Student: I'm looking at the surface of the ASCH domain-containing protein, and it seems to ask for several things at once. One strand is rich in lysines, greasy side chains from neighbouring strands lie close by, and a helix adds acidic residues. How can one nanobody satisfy positive charge, grease and negative charge together? Here are the two chains I'm starting from.
Target: MDKLFKMHTFNIDKKWLDLIKSGEKKSEIRRYYLPLEGKKVGLMNNDTDKIELIITIGIILDLKELEPEDLELIFEEAKIDEEFKKYYPCNYLYTIKKVETVH
Starting nanobody: QVQLQESGGGSVQAGGSLRLSCVASGSDLGDYNVDWYRQAPGKQRELVAGILTRGIAKYGDFVKGRFTISRDNAKNTVYLQMDSLKPEDTAVYYCAASLMTGVNNDLEYWGHGTQVTVSS

Folding the sequences together gives this model.
């Protein structure tokens, strides 16, 4: 019971959901650190309020600790555009190991 | 299909060192993110270290600078150098390789594990 209740969810826009679904977006960037390494997280579509994907988290990087050249590659691989970076605190990168549909 | 084989485990006194190897066959491990996990009896599996395809590495907080993950793509191998070992490090250590290609199409492979035992 508590393990199922403890599965974290991330709210996410459809455009990012679709990129994760296709495998083009391989990481998720968030403001806060949560200790989710190796754990499953539900991705909730902001338009429907339904969890549409379950992802398994790999390593989590503190982007403030990375060199600028590594950051540039990280943002490209995360599919984060320059407009998003202007308005959203990009502090932690959650690498994605696996993506599953919810049945 | 990728097959992963861990080696280098064994018994060591506290304060000692071991070097684990994860050797891949069937594909180029350089295309994969590789993680080391460990699981002690009665405990949940926990991330020890991970290394991205581009070489950026991250460690679990309990590692505290004692372990180093590295990859040698020419040998198709990822290593975990474990120094200053403690009895609390006793566990089965697994390597896992992952490549995200799309929903329900992602590739994930696990080794069979290697036992590490640290005596006080």
């Amino acid at each position: 019971m508590d393990k199922l209740f403890k599965m974290h969810t991330f709210n996410i826009d459809k455009k990012w959901l679709d990129l994760i679904k296709s495998g083009e977006k391989k990481s998720e960037i968030r403001r806060y650190y949560l200790p989710l390494e190796g754990k499953k997280v539900g991705l909730m579509n902001n338009d429907t309020d339904k969890i549409e994907l379950i992802i398994t988290i790999g390593i989590i990087l503190d982007l403030k600790e990375l060199e600028p050249e590594d950051l540039e590659l990280i943002f490209e691989e995360a599919k984060i555009d320059e407009e998003f970076k202007k308005y959203y605190p990009c502090n932690y990168l959650y690498t994605i190991k696996k993506v599953e549909t919810v049945h | 299909q990728v097959q992963l084989q861990e080696s280098g485990g064994g018994s060591v006194q506290a304060g000692g060192s071991l070097r684990l190897s994860c050797v891949a066959s069937g594909s180029d491990l350089g295309d994969y993110n590789v993680d080391w996990y460990r699981q002690a009896p009665g405990k949940q599996r926990e991330l020890v270290a991970g290394i991205l395809t581009r070489g950026i590495a991250k460690y679990g907080d309990f590692v505290k600078g004692r372990f180093t993950i590295s990859r040698d793509n020419a040998k198709n191998t990822v290593y975990l150098q474990m120094d200053s070992l403690k009895p609390e490090d006793t566990a089965v250590y697994y390597c896992a390789a992952s490549l995200m290609t799309g929903v329900n199409n992602d590739l994930e492979y696990w080794g069979h594990g290697t036992q590490v035992t640290v005596s006080s």

Tutor: By sharing the work among its loops. Residues are numbered sequentially along each chain. In the starting model, CDR2 covers the target's greasy patch and reaches the acidic helix, while CDR3 runs along the lysine-rich strand. Asp35 in CDR1 and Glu108 in CDR3 form salt bridges with the target's Lys97. Bear in mind that the structures and the shifts in binding are all computed, none measured, so whether any version really binds is unknown. We try each mutation on the reference, and replace the reference only when binding is predicted to improve.

Student: Round 1, in CDR3. Binder Asn104 pairs backbone to backbone with the target's Val99, and its side chain hydrogen-bonds to Thr101. If I introduce asparagine 104 to aspartate, does binding go down?

Tutor: No, it is predicted to hold about steady, so the reference stays as it was. Asp104 keeps the backbone pairing with Val99 but loses the hydrogen bond to Thr101. That bond may matter little here, since losing it costs nothing visible.

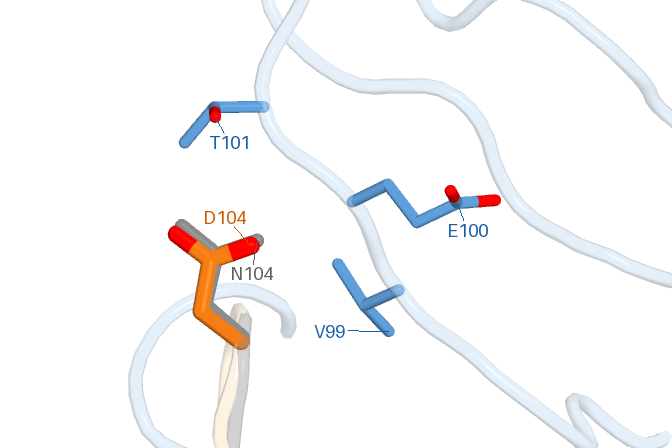
Asparagine 104 to aspartate, with the old side chain in gray, the new one in orange and the target's Val99, Glu100 and Thr101 in blue. These views use one predicted model apiece and draw its polar contacts as dashes; some don't hold up in repeat predictions, and the text doesn't count them.

Student: Round 2 moves to CDR2. Binder Arg54 lies against the target's Leu73 and Glu77, with a salt bridge to Glu77. What is the expected binding outcome of arginine 54 to lysine?

Tutor: Probably about unchanged binding, so arginine stays. Lys54 makes only slight contact with Leu73 and Glu77, and the salt bridge is gone. Lysine is still positively charged, which may be enough beside an acidic residue.

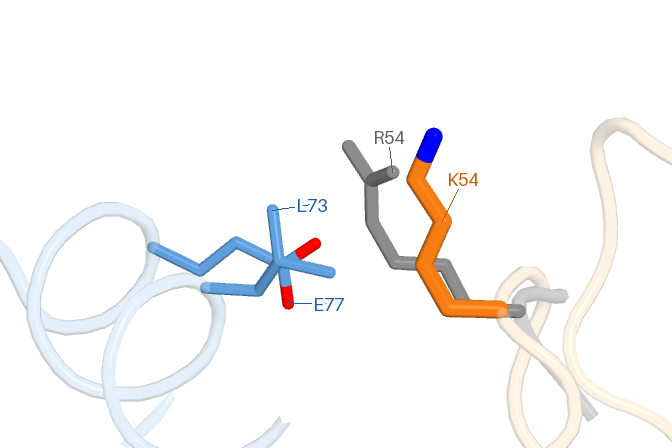
Arginine 54 to lysine, shown with the target's Leu73 and Glu77.

Student: Round 3. Binder Asp106, in CDR3, rests on the target's Lys98, and its side chain hydrogen-bonds to the backbone of Val99. Kindly let me know what you would expect aspartate 106 to asparagine to do to the strength of binding, if anything.

Tutor: Probably strengthen it, so Asn106 joins the reference. Its own contacts are the same as before, so they don't explain the predicted gain. Elsewhere, Met100 leaves the target's Ile20 and settles on Gly23, Lys97 and Lys98, while Asn104 loses its hydrogen bonds to Val99 and Thr101.

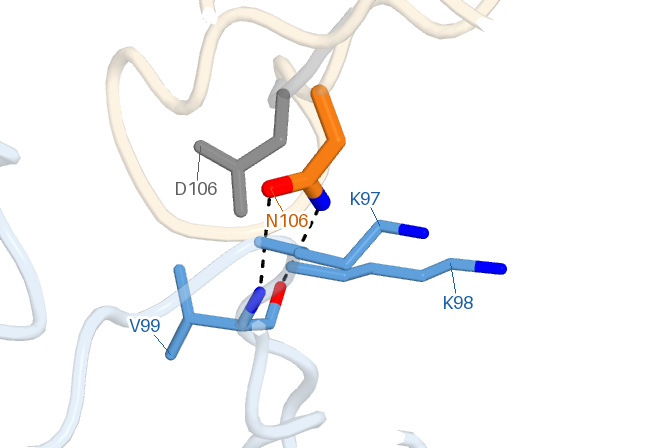
Aspartate 106 to asparagine, shown with the target's Lys97, Lys98 and Val99.

Student: Round 4. Binder Gly102, in CDR3, only grazes the target's Ile20, Lys21, Ser22, Gly23 and Val99. If I introduce glycine 102 to asparagine, does binding go down?

Tutor: Yes, it is predicted to drop, and glycine stays. Asn102 sits against Ser22, but Met100 loses its contact with Lys97. Glycine has no side chain, so the likely trouble is the added bulk.

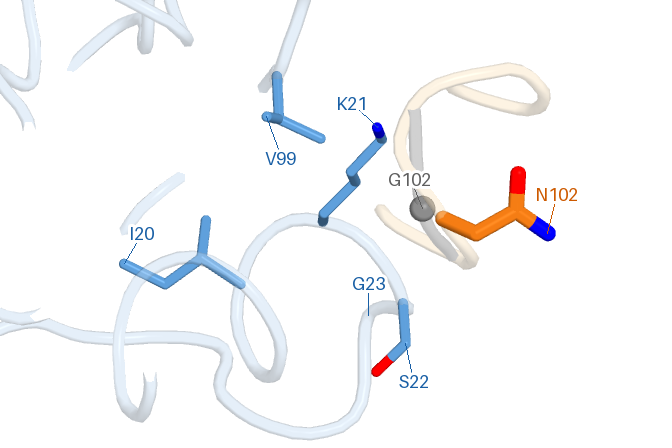
Glycine 102 to asparagine, shown with the target's Ile20, Lys21, Ser22, Gly23 and Val99.

Student: Round 5 tries a different side chain in the same place, against the same light contacts. What is the expected binding outcome of glycine 102 to threonine?

Tutor: Probably diminished binding, so glycine stays again. Thr102 also rests on Ser22. Asn104 regains hydrogen bonds to the backbones of Val99 and Thr101, yet Met100 gives up Gly23, Lys97 and Lys98 for Ile20. Added bulk again fits the result.

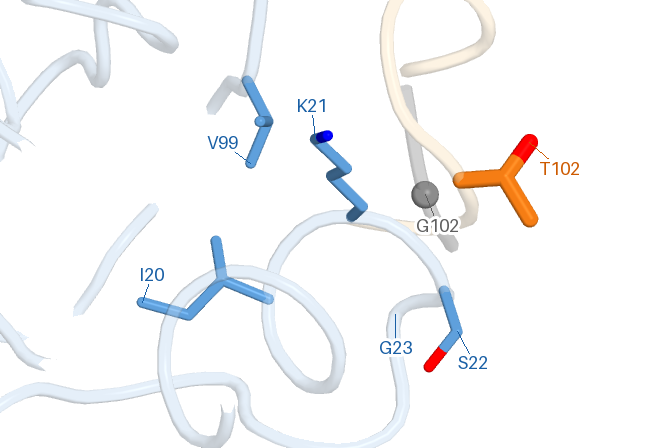
Glycine 102 to threonine, shown with the target's Ile20, Lys21, Ser22, Gly23 and Val99.

Student: Round 6, back in CDR2. Binder Lys58 lies on the target's Ile59 and Leu61, and its side chain hydrogen-bonds to the backbone of Ile60. Kindly let me know what you would expect lysine 58 to arginine to do to binding, if anything.

Tutor: Probably weaken it, so lysine stays. Arg58 keeps Ile59 and the hydrogen bond to Ile60 but loses Leu61, while Ile56 picks up Leu66. Both residues are positive, so charge isn't the difference; arginine's larger head group may fit less well.

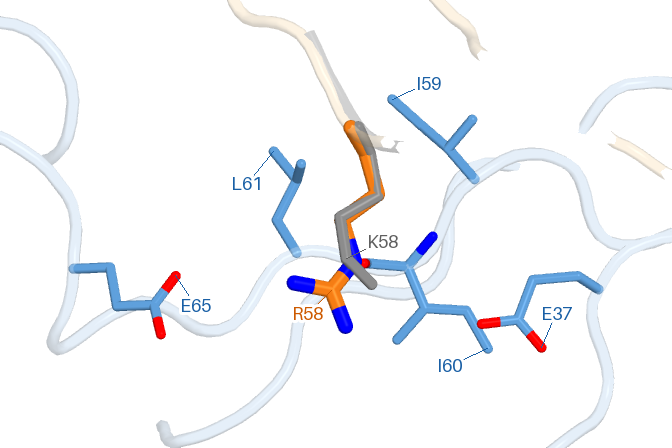
Lysine 58 to arginine, shown with the target's Glu37, Ile59, Ile60, Leu61 and Glu65.

Student: Round 7 goes to CDR1, where binder Asp35 forms its salt bridge with the target's Lys97. If I introduce aspartate 35 to asparagine, does binding go down?

Tutor: Yes, and the predicted drop is large, so aspartate stays. The model can't settle on how this variant docks, which leaves no new contacts to read. Asparagine is uncharged, so losing the attraction to Lys97 is a plausible reason.

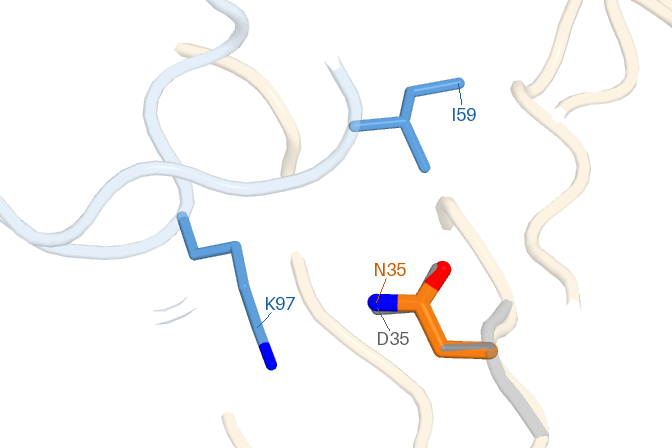
Aspartate 35 to asparagine, with the variant laid onto the earlier design's pose beside the target's Ile59 and Lys97.

Student: Round 8. Binder Ser98, at the start of CDR3, sits against the target's Lys97. What is the expected binding outcome of serine 98 to tyrosine?

Tutor: Probably improved binding, so Tyr98 joins Asn106 in the reference. It still lies against Lys97, and Arg54 now rests on Glu77, although Asp35 loses its salt bridge with Lys97. A broad aromatic ring often suits a lysine side chain, which may be what helps.

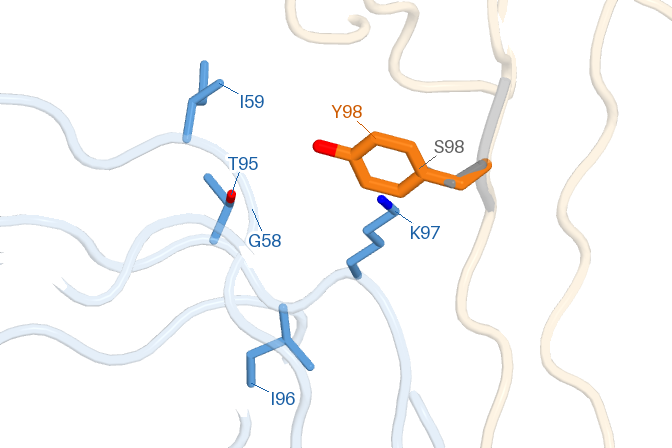
Serine 98 to tyrosine, shown with the target's Gly58, Ile59, Thr95, Ile96 and Lys97.

Student: Round 9. Since binder Tyr98 faces the target's Lys97, an acid looks tempting. Kindly let me know what you would expect tyrosine 98 to glutamate to do to the strength of binding.

Tutor: Probably weaken it by a wide margin, so tyrosine stays. Glu98 still touches Lys97, but no salt bridge appears in the model. Losing the aromatic ring may cost more than the opposite charge returns.

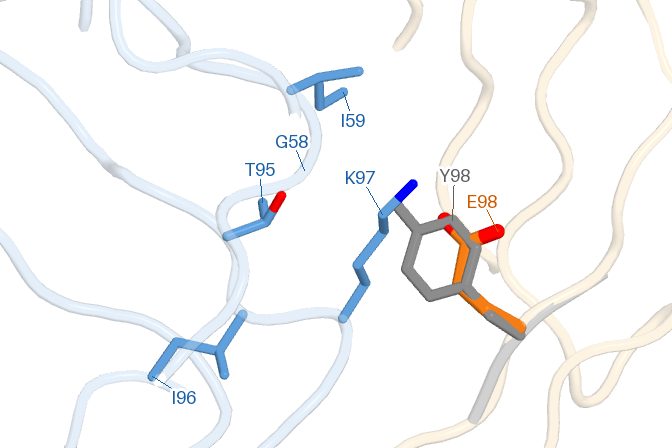
Tyrosine 98 to glutamate, shown with the target's Gly58, Ile59, Thr95, Ile96 and Lys97.

Student: Round 10 pairs two CDR3 mutations. Binder Met100 covers the target's Gly23, Lys26, Ile96, Lys97, Lys98 and Val99, with a backbone hydrogen bond to Lys26. Val103 pairs backbone to backbone with Lys21 and touches Lys21, Val99 and Thr101. If I introduce methionine 100 to valine and valine 103 to alanine, does binding go down?

Tutor: No, it is predicted to go up, and both join the reference. Val100 keeps its bond to Lys26 and its contacts with Lys97, Lys98 and Val99. Ala103 keeps its pairing and contact with Lys21. Asn104 regains its backbone pairing with Val99 and hydrogen-bonds to Thr101, while Ile56 loses Leu61. Two smaller side chains may let the loop sit better, but the pair can't tell us which one matters.

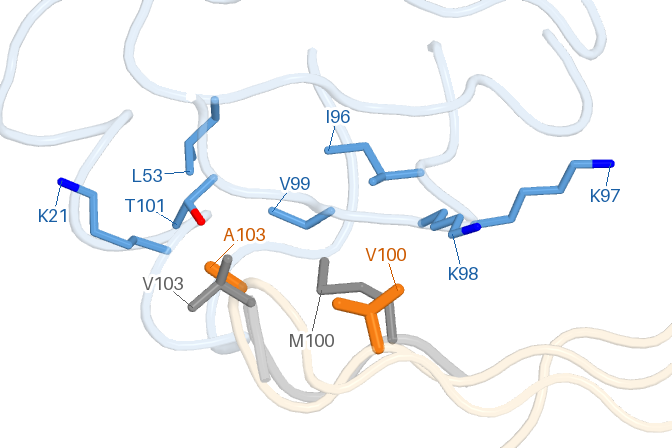
Methionine 100 to valine and valine 103 to alanine, shown with the target's Lys21, Leu53, Ile96, Lys97, Lys98, Val99 and Thr101.

Student: Round 11 returns to binder Tyr98, still against the target's Lys97. What is the expected binding outcome of tyrosine 98 to leucine?

Tutor: Probably diminished binding, so tyrosine stays. Leu98 still touches Lys97, and Ile56 even regains Leu61. Leucine is greasy but not aromatic, which again points to the ring.

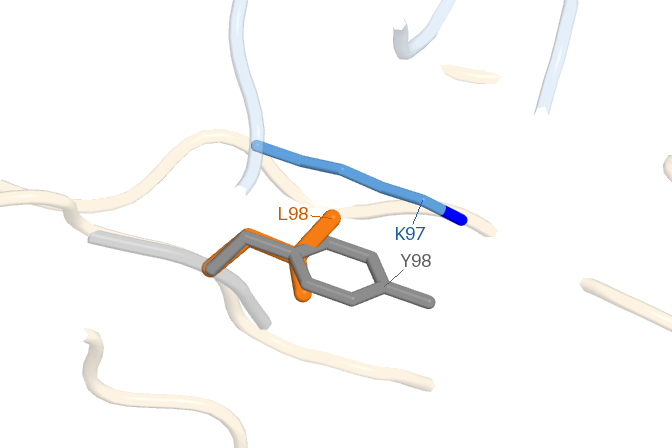
Tyrosine 98 to leucine, shown with the target's Lys97.

Student: Round 12 repeats an earlier idea on the updated reference, with Tyr98 still on the target's Lys97. Kindly let me know what you would now expect tyrosine 98 to glutamate to do to binding.

Tutor: Probably weaken it, though less severely than before, so tyrosine stays. Glu98 touches Lys97 and Ile56 regains Leu61. Opposite charge alone still doesn't seem to replace the ring.

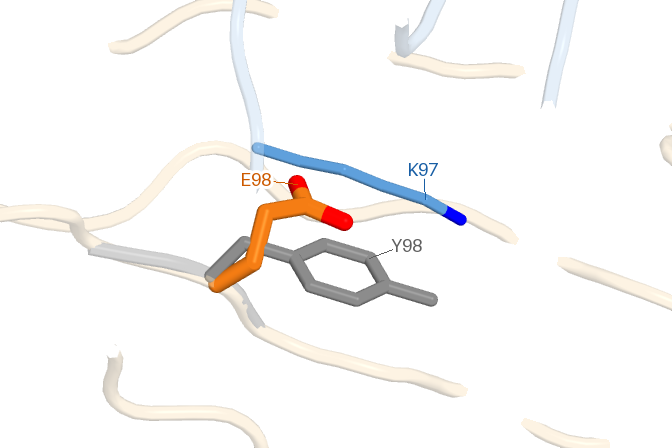
Tyrosine 98 to glutamate on the updated reference, shown with the target's Lys97.

Student: Round 13 is another CDR3 pair. Binder Leu99 only skims the target's Lys26, while Asn106 rests on Lys98 and Val99 and its side chain hydrogen-bonds to the backbone of Val99. If I introduce leucine 99 to tyrosine and asparagine 106 to histidine, does binding go down?

Tutor: Yes, with a large predicted drop, and neither is kept. Tyr99 still only skims Lys26. His106 keeps Lys98 but loses Val99 and the hydrogen bond, and Val100 loses Lys98. The missing hydrogen bond may contribute, but the two mutations can't be separated.

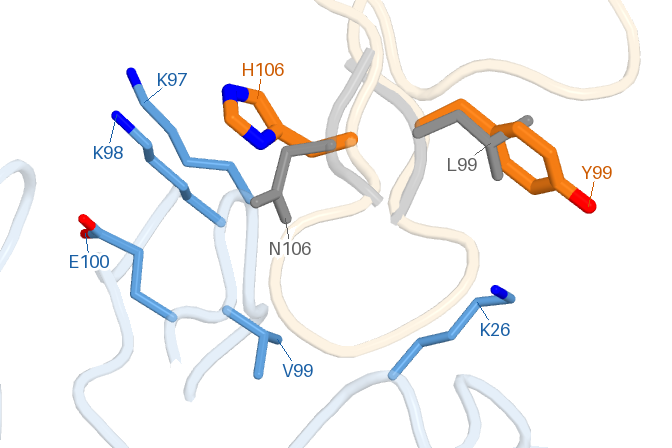
Leucine 99 to tyrosine and asparagine 106 to histidine, shown with the target's Lys26, Lys97, Lys98, Val99 and Glu100.

Student: Round 14. Binder Asp35 now has only a light touch on the target's Ile59. What is the expected binding outcome of aspartate 35 to phenylalanine?

Tutor: Probably much diminished binding, so aspartate stays. Phe35 does press on Ile59, but the whole docking pose shifts and Arg54 loses its salt bridge with Glu77. A bulky, uncharged ring seems a poor substitute for a small acid.

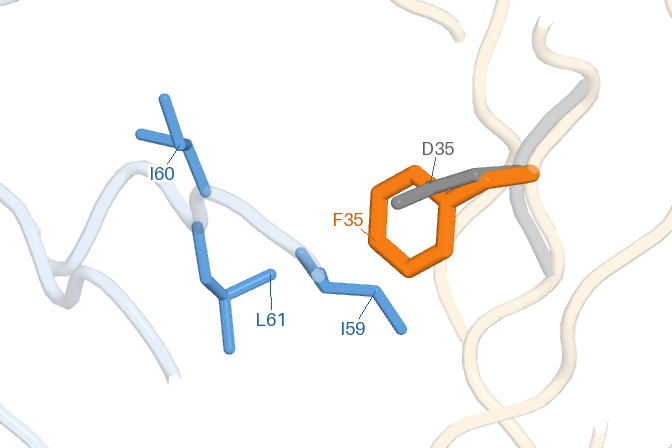
Aspartate 35 to phenylalanine, with the old binder laid onto the new pose beside the target's Ile59, Ile60 and Leu61.

Student: Round 15. Binder Ala103 pairs backbone to backbone with the target's Lys21 and sits against it. Kindly let me know what you would expect alanine 103 to phenylalanine to do to the strength of binding.

Tutor: Probably weaken it greatly, so alanine stays. Phe103 keeps both the pairing and the contact with Lys21, but Asn104 no longer rests on Thr101. The likely problem is size.

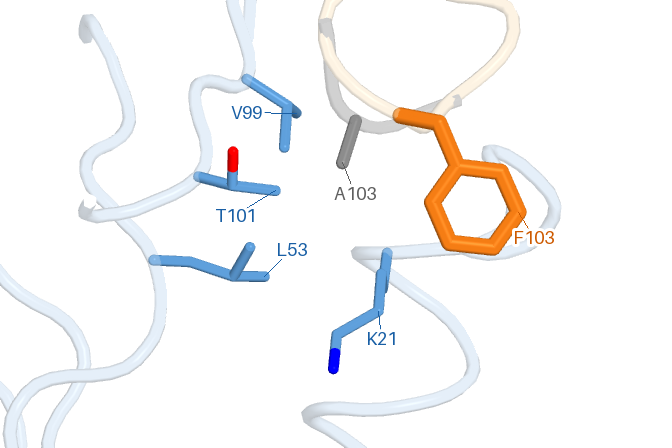
Alanine 103 to phenylalanine, shown with the target's Lys21, Leu53, Val99 and Thr101.

Student: Round 16 tests another large ring at binder Asp35, which still just brushes the target's Ile59. If I introduce aspartate 35 to tryptophan, does binding go down?

Tutor: Yes, a large drop is predicted, and aspartate stays. Once more the model finds no docking arrangement it can trust, so there are no contacts to interpret. Lost charge and added bulk are both plausible reasons.

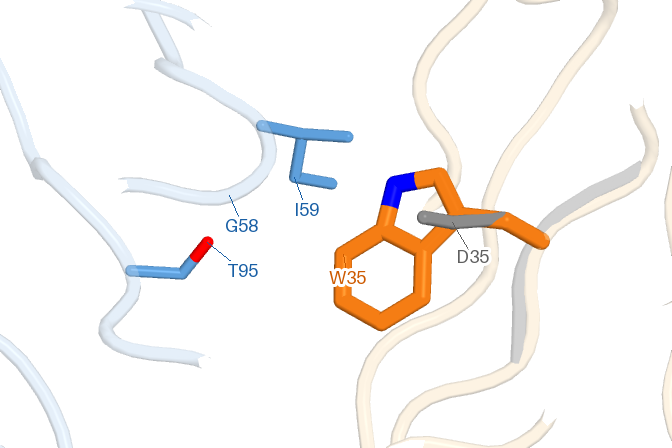
Aspartate 35 to tryptophan, with the variant laid onto the earlier design's pose beside the target's Gly58, Ile59 and Thr95.

Student: Round 17. Binder Asn104 now pairs with the backbone of the target's Val99, and its side chain hydrogen-bonds to Thr101's side chain and backbone as it rests there. What is the expected binding outcome of asparagine 104 to leucine?

Tutor: Probably diminished binding, so asparagine stays. Leu104 holds no lasting contact with the target, and Ala103 swaps Lys21 for Val99. Leucine's side chain can't hydrogen-bond, which fits the loss.

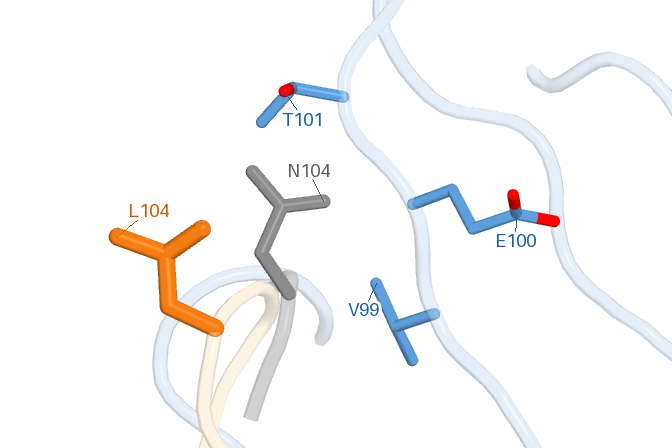
Asparagine 104 to leucine, shown with the target's Val99, Glu100 and Thr101.

Student: Round 18 pairs two loops. Binder Arg54 has its salt bridge with the target's Glu77 and lies on Leu73 and Glu77; Asn106 rests on Lys98 and Val99, hydrogen-bonding to Val99's backbone. Kindly let me know what you would expect arginine 54 to leucine with asparagine 106 to methionine to do to binding.

Tutor: Probably weaken it, so neither is kept. Leu54 touches Leu73, Ile74 and Glu77 without the salt bridge, and Met106 touches Lys98 and Val99 without the hydrogen bond. Losing those polar links may be the cause, but the pair doesn't show which loss counts.

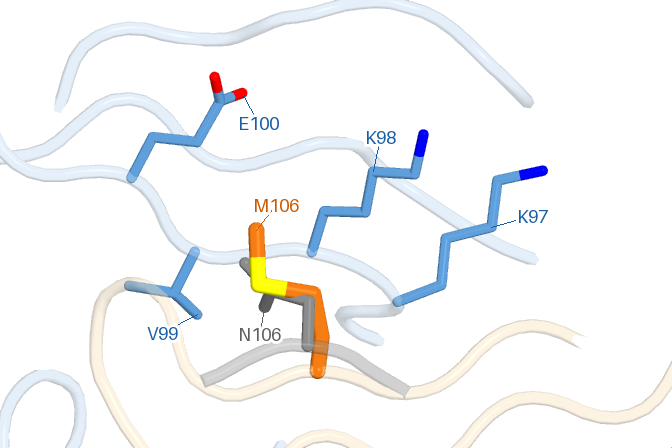
Asparagine 106 to methionine, from the pair with arginine 54 to leucine, shown with the target's Lys97, Lys98, Val99 and Glu100.

Student: Round 19, in CDR2. Binder Ile56 sits on the target's Leu66, Asp70 and Ile74, while Tyr59 has no steady contact. If I introduce isoleucine 56 to valine and tyrosine 59 to isoleucine, does binding go down?

Tutor: No, it is predicted to hold about steady, so the reference stays. Val56 keeps all three contacts, and Ile59 still has none. Valine is only slightly smaller and just as greasy, which fits.

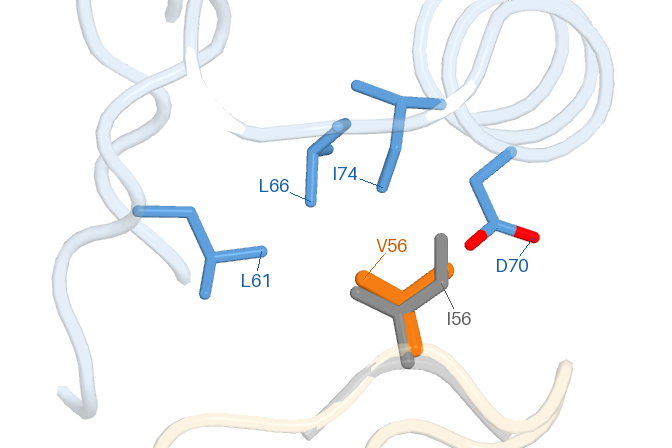
Isoleucine 56 to valine, from the pair with tyrosine 59 to isoleucine, shown with the target's Leu61, Leu66, Asp70 and Ile74.

Student: So which design finishes as the best?

Tutor: The reference carrying Asn106, Tyr98, Val100 and Ala103, which is predicted to bind far better than the starting nanobody.
Final design: QVQLQESGGGSVQAGGSLRLSCVASGSDLGDYNVDWYRQAPGKQRELVAGILTRGIAKYGDFVKGRFTISRDNAKNTVYLQMDSLKPEDTAVYYCAAYLVTGANNNLEYWGHGTQVTVSS

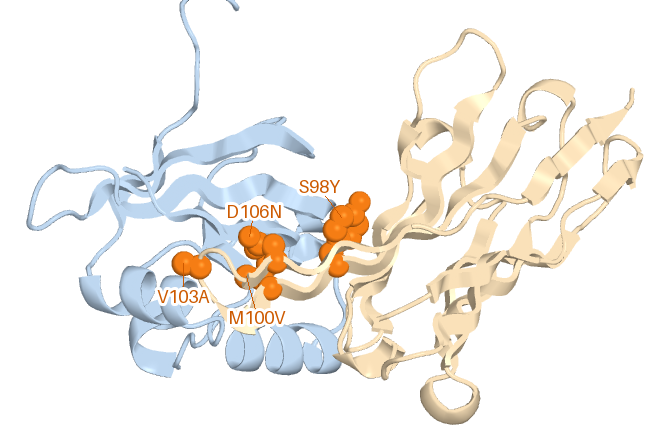
The whole final complex, with the target in pale blue, the binder in pale orange and the side chains that differ from the start as orange spheres.

Student: What does this target want from a binder, then?

Tutor: Along the lysine strand, the predictions favor an aromatic residue at 98, facing Lys97; serine, leucine and glutamate all do worse. They favor asparagine over aspartate at 106, while histidine and methionine there were tried only alongside other mutations. Position 104 wants a polar side chain near Thr101: aspartate matched asparagine in the starting design, but leucine did not. Keep 102 as glycine and 103 small, since bulk is predicted to hurt at both. Valine at 100 looks good, though its gain is shared with alanine 103.

In CDR2, the predictions favor lysine over arginine at 58 and a greasy residue at 56, against Leu66 and Ile74. A positive charge at 54 suits Glu77, but the evidence against leucine comes only from a pair. Finally, keep the acid at 35: asparagine, phenylalanine and tryptophan are all predicted to cost a great deal, even though the final model shows little direct contact there to explain it.